Designing a minibinder against the death-on-curing protein

The binder covers a largely helical surface of the bacterial death-on-curing protein, where nonpolar side chains lie among charged and polar ones, and extends onto a neighbouring strand and loops. It is a 69-residue minibinder with two helices joined by a loop.

Target sequence: MKEPKWINEKTVLAIHHEQIAIHGRLSGIRDEGLMLSALERPKNLFFYENADILRCAAAYTFGLVRNHAFQDGNKRTGFIVGVAFLLLNGYKFSAAEPDVVLKISSLAAGELTEAELLDWISAHSTLHTKPS

Starting binder: SAETIRMIKWYAWMLAVLATIIKILEILVPNPGLSGPSKETLKEILKEVQDQYKKLFAKYEKAKKEIEQ

All structures and outcomes here are computed predictions, with no experimental check. Each mutant is compared with the template, the best design so far, and its mutation carries forward only where stated.

1. What does Lys23Tyr do in the binder's first helix? It is expected to reduce affinity. Lys23 lies against the target's Glu18 and forms a salt bridge with it, whereas tyrosine finds no lasting partner. Losing the charge pair probably accounts for the cost.

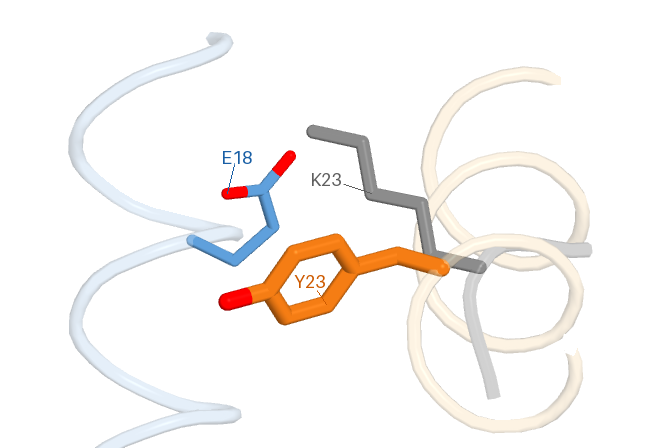
Lys23Tyr beside the target's Glu18, with the old side chain gray, the new one orange and target residues blue. Only one of the repeated predictions is pictured each time, with dashes for its possible hydrogen bonds; the text goes by what most predictions agree on, which may be fewer bonds.

2. How does Met14Ala, in the same helix, fare? Predicted binding is far weaker. Met14 rests on the target's Glu97 and Val100, while the mutant cannot be placed reliably on the target. Alanine's lone methyl group presumably leaves empty a space that methionine fills.

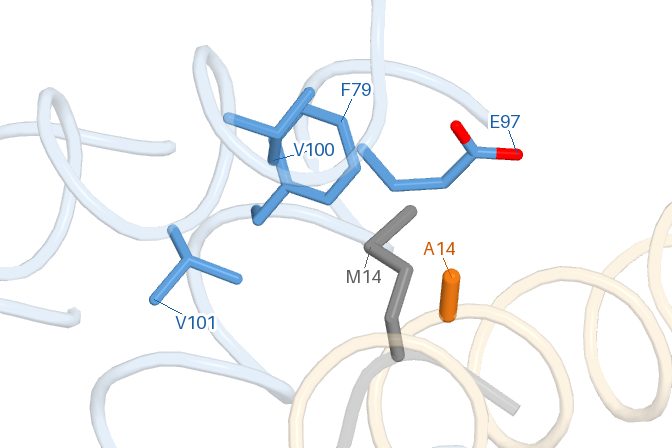
Met14Ala with the target's Phe79, Glu97, Val100 and Val101.

3. What follows from Ala16Asn, also in the first helix? The mutant is predicted to bind more weakly. Ala16 touches the target's Ile22 and makes a backbone hydrogen bond to its Gln19. Asparagine loses that bond and only grazes the target's Gln19, Ile22 and His23, suggesting that a polar amide fits poorly here.

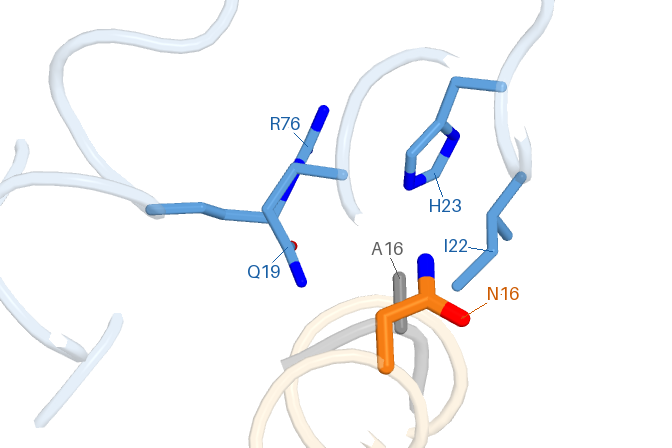
Ala16Asn among the target's Gln19, Ile22, His23 and Arg76.

4. What is the effect of Met14Val? Affinity is expected to fall. Valine keeps the contact with the target's Glu97 but misses Val100. Elsewhere, binder Ile21 leaves target Val83, and binder Ser38 meets target Lys130. Though nonpolar, the branched valine seems too short to replace methionine.

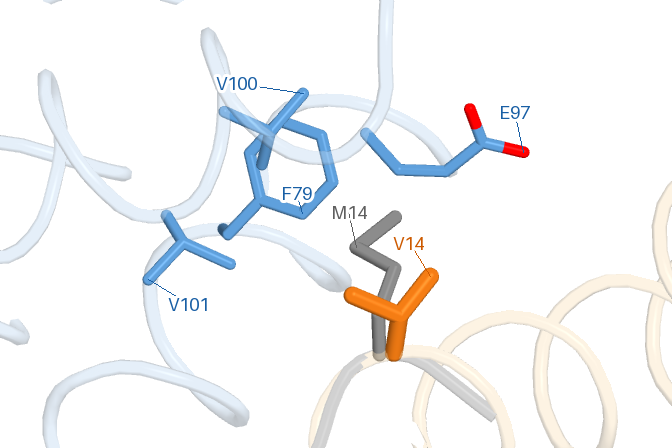
Met14Val near the target's Phe79, Glu97, Val100 and Val101.

5. What happens with Gly36Leu, in the binder's loop? Predicted binding is stronger, and this mutant becomes the template. Gly36 shares a backbone-to-backbone hydrogen bond with the target's Leu88. Leucine preserves it and adds packing against the target's Lys5 and Asn89, probably covering surface that glycine leaves bare.

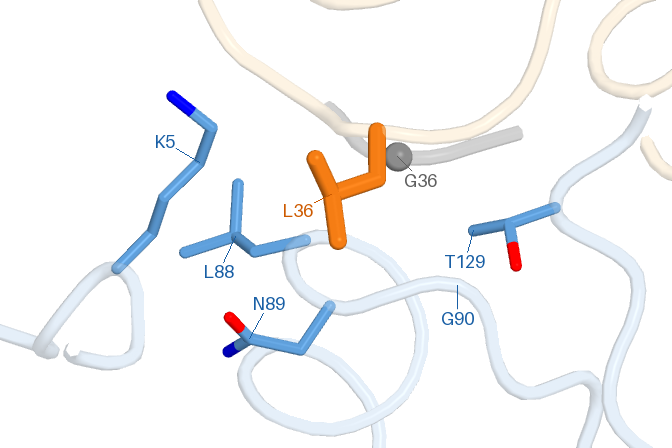
Gly36Leu with the target's Lys5, Leu88, Asn89 and Gly90.

6. How does the first helix take Leu25Arg? The mutation is expected to reduce affinity sharply. Leu25 sits against the target's Leu87, but with arginine no dependable bound arrangement emerges. The likely problem is a charged group pushed into a hydrophobic contact.

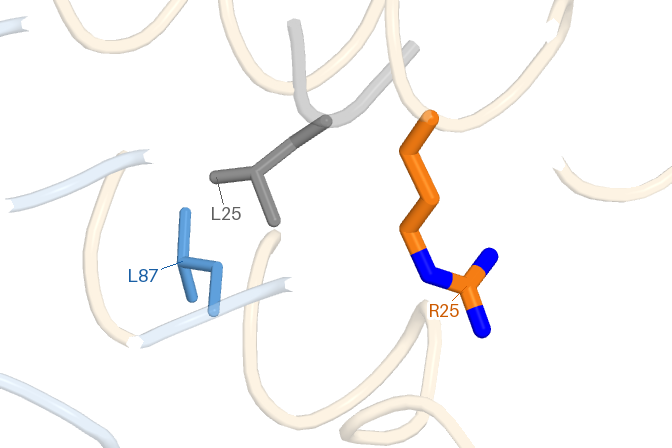
Leu25Arg, overlaid on the template's pose, beside the target's Leu87.

7. What about Ile24Tyr, next door? Predicted binding is essentially unchanged, so the template keeps isoleucine. Ile24 contacts the target's Ile15, whereas tyrosine reaches its Thr11, Ala84 and Leu88. Binder Trp13 and Met14 gain target Phe79, and binder Pro37 gains target Leu88. However, binder Leu25 loses target Leu87, and binder Leu28 and Ser35 lose target Leu88. The gains and losses appear to cancel.

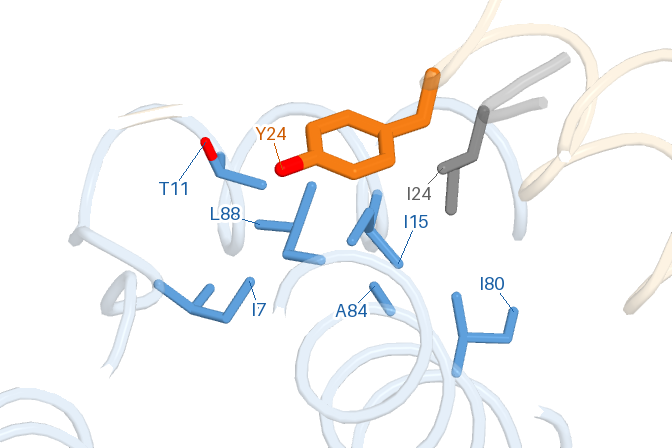
Ile24Tyr among the target's Thr11, Ile15, Ala84 and Leu88.

8. What does Ala16Pro bring to the first helix? It is expected to enhance affinity and joins the template. Proline retains alanine's backbone hydrogen bond to target Gln19 and its contact with target Ile22, and also meets target His23. Proline often disrupts helices, but its compact nonpolar ring may suit this spot.

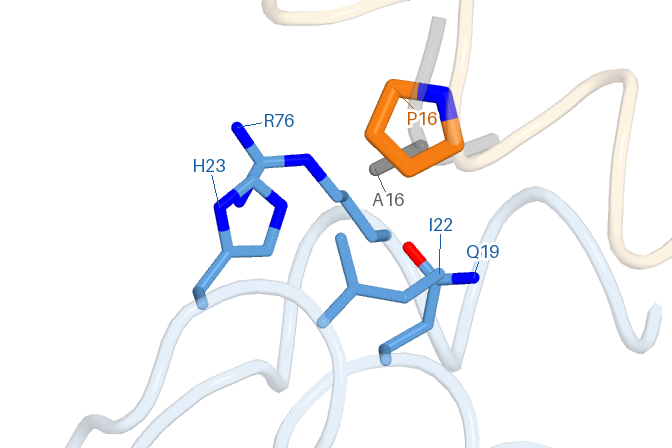
Ala16Pro with the target's Gln19, Ile22, His23 and Arg76.

9. How does Met14Asn compare with the template? Its predicted binding is much weaker. Asparagine still touches the target's Glu97 and hydrogen bonds to that residue's backbone, but gives up target Val100. In the loop, binder Gly33 and Leu36 lose target Lys5, and binder Ser35 loses target Leu88. A new hydrogen bond apparently cannot replace methionine's long hydrophobic reach.

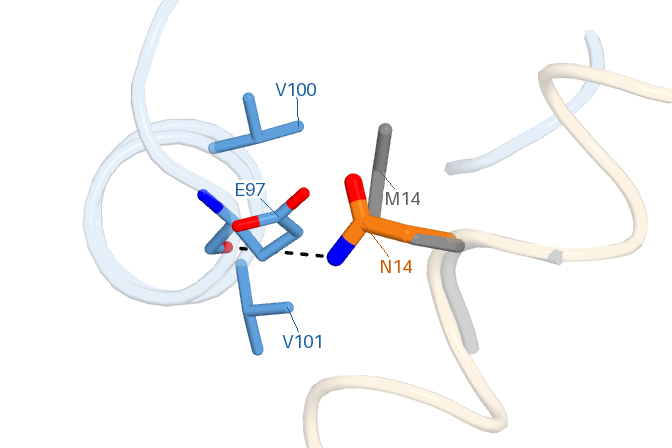
Met14Asn beside the target's Glu97, Val100 and Val101.

10. What comes of Val17Ile, midway along the first helix? A large drop in affinity is predicted. Val17 nestles among the target's Arg76, Phe79 and Ile80, while the mutant's position on the target is uncertain. Isoleucine is just one carbon larger, which suggests there is little room to spare.

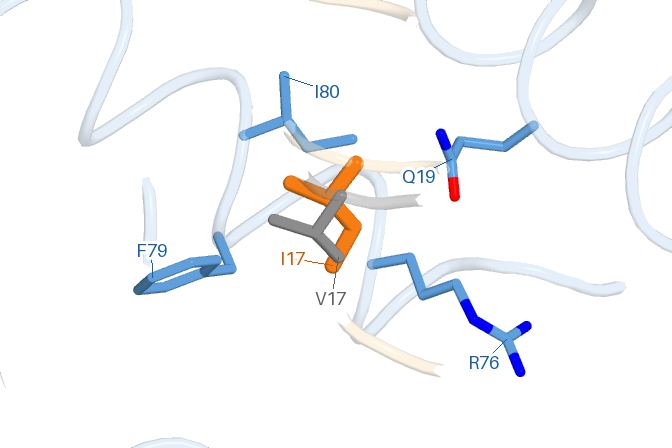
Val17Ile among the target's Gln19, Arg76, Phe79 and Ile80.

11. What does Trp13Phe do, one turn earlier? It is expected to reduce affinity greatly. Trp13 spans the target's Lys75, Arg76, Val100, Val101 and Ile104. Phenylalanine keeps a backbone hydrogen bond to target Arg76 but no longer reaches Val100 or Ile104, and binder Thr20 parts from target Glu18. The smaller ring probably underfills this site.

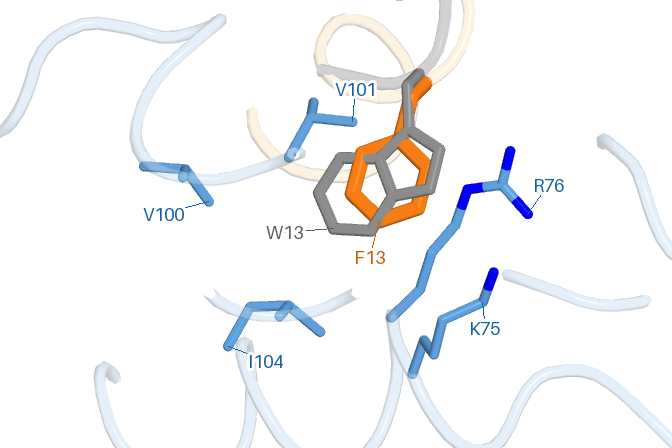
Trp13Phe with the target's Lys75, Arg76, Val100, Val101 and Ile104.

12. And Trp13Tyr? Predicted binding is weaker than the template's. Tyrosine picks up the target's Phe79 but loses its Lys75 and Ile104, along with the hydrogen bond to Arg76. The binder shifts: among other changes, its Trp10 bonds to the backbone of target Ala95, while its Met14, Val17 and Leu25 lose target Glu97, Arg76 and Leu87, respectively. Neither single ring seems to reproduce tryptophan's fit.

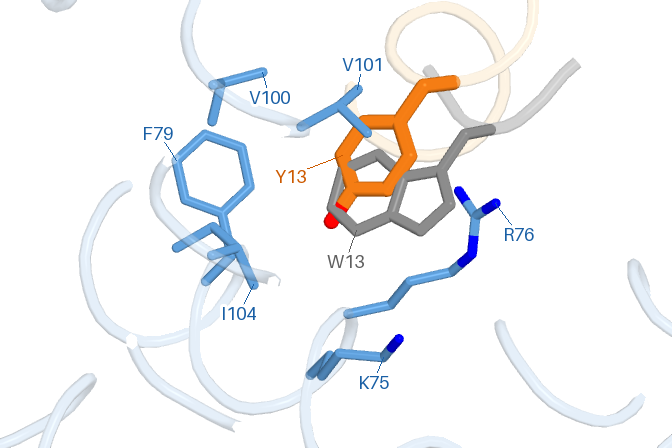
Trp13Tyr with the target's Lys75, Arg76, Phe79, Val100, Val101 and Ile104.

13. How does the loop respond to Pro37Leu? Affinity is expected to rise, making this mutant the template. Proline contacts the target's Gly90, and leucine extends to its Leu87 and His128 as well. Binder Ser35 gains a hydrogen bond to the backbone of target Leu87, and binder Gln52 meets target Glu97. These additions plausibly outweigh the packing lost by binder Thr20, Leu28 and Ile45.

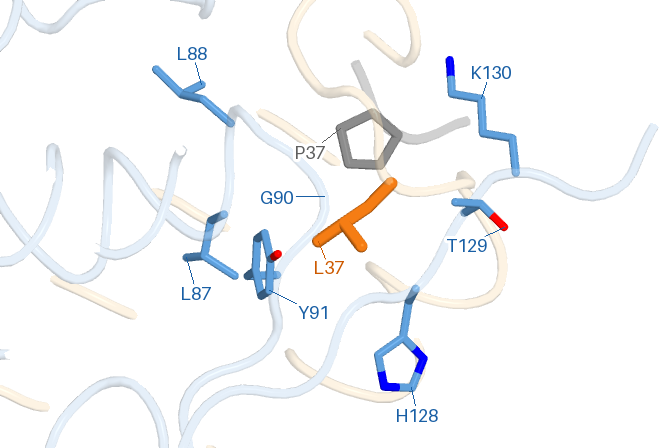
Pro37Leu near the target's Leu87, Gly90 and His128.

14. What of Ser38Thr, the next loop position? Predicted affinity holds about level, and serine stays. Ser38 leans on the target's Lys130, which threonine only brushes, and binder Trp10 loses target Val101. These contacts may contribute little in this setting.

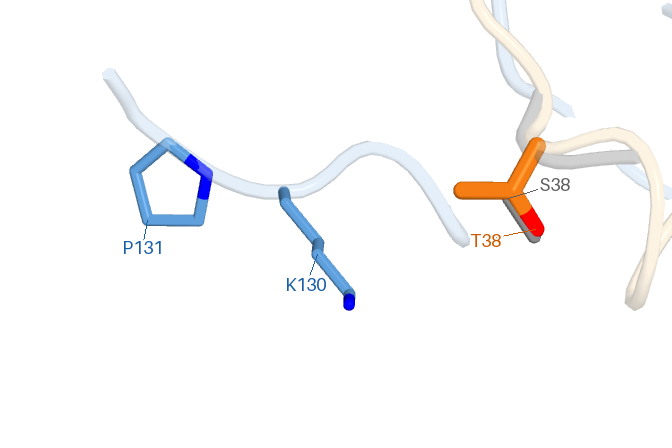
Ser38Thr beside the target's Lys130 and Pro131.

15. What results from Leu37Tyr? The mutant is predicted to bind far more weakly. Tyrosine keeps leucine's partners, adds the target's Tyr91, and hydrogen bonds to the target backbone at Gly90 and Tyr91. Binder Trp13 and Leu28 also gain contacts, although binder Ser35 loses its bond to target Leu87. The contacts do not explain so large a decline.

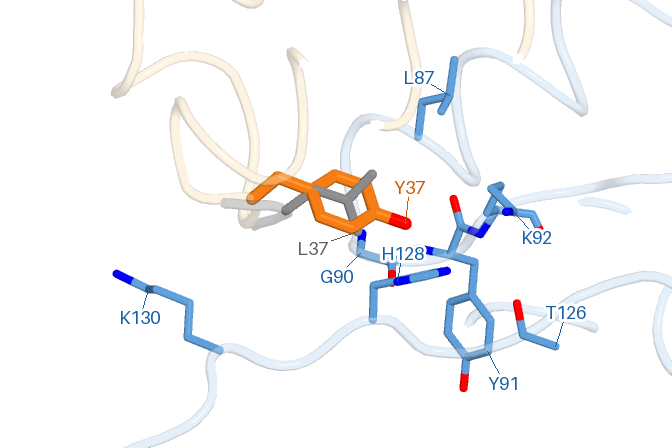
Leu37Tyr with the target's Leu87, Gly90, Tyr91 and His128.

16. How does Trp10Ile, early in the first helix, fare? It is expected to enhance affinity and enters the template. Isoleucine keeps tryptophan's contacts with the target's Pro98 and Val101 and adds Glu97. Binder Met14 now reaches target Val101, and binder Thr20 regains target Glu18. The smaller side chain may let the helix settle more closely.

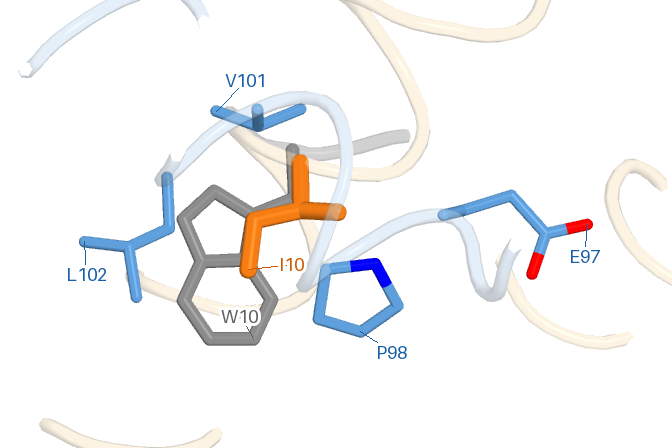
Trp10Ile beside the target's Glu97, Pro98, Val101 and Leu102.

The best design of the series combines Trp10Ile, Ala16Pro, Gly36Leu and Pro37Leu. Its predicted binding is far stronger than the starting binder's, and its interface is modelled with confidence.

Final binder: SAETIRMIKIYAWMLPVLATIIKILEILVPNPGLSLLSKETLKEILKEVQDQYKKLFAKYEKAKKEIEQ

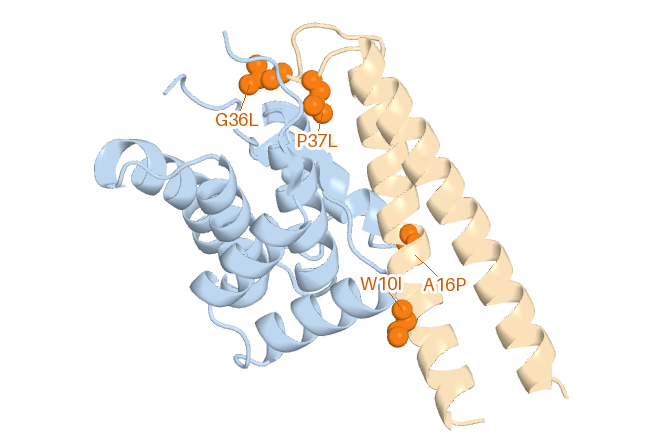
The whole final complex, with the target pale blue, the binder pale orange and side chains that differ from the start as orange spheres.

What does this target want from a binder? The predictions favor a closely fitted nonpolar face on the first helix. That means a broad tryptophan at binder position 13, a long methionine at 14, a small valine at 17 and a leucine at 25 against target Leu87. They also prefer isoleucine to tryptophan at 10, compact proline at 16, and a positive lysine at 23 opposite target Glu18.

In the binder's loop, the predictions favor leucines at 36 and 37, alongside hydrogen bonds to the target backbone at Leu87 and Leu88. The second helix pairs binder Glu48 with target Lys92 and binder Gln52 with target Glu97, though no mutant tests these contacts.

The binder changes predicted to be worth avoiding are smaller rings at 13, short or polar side chains at 14, asparagine at 16, extra bulk at 17, arginine at 25, and tyrosine at 23 or 37.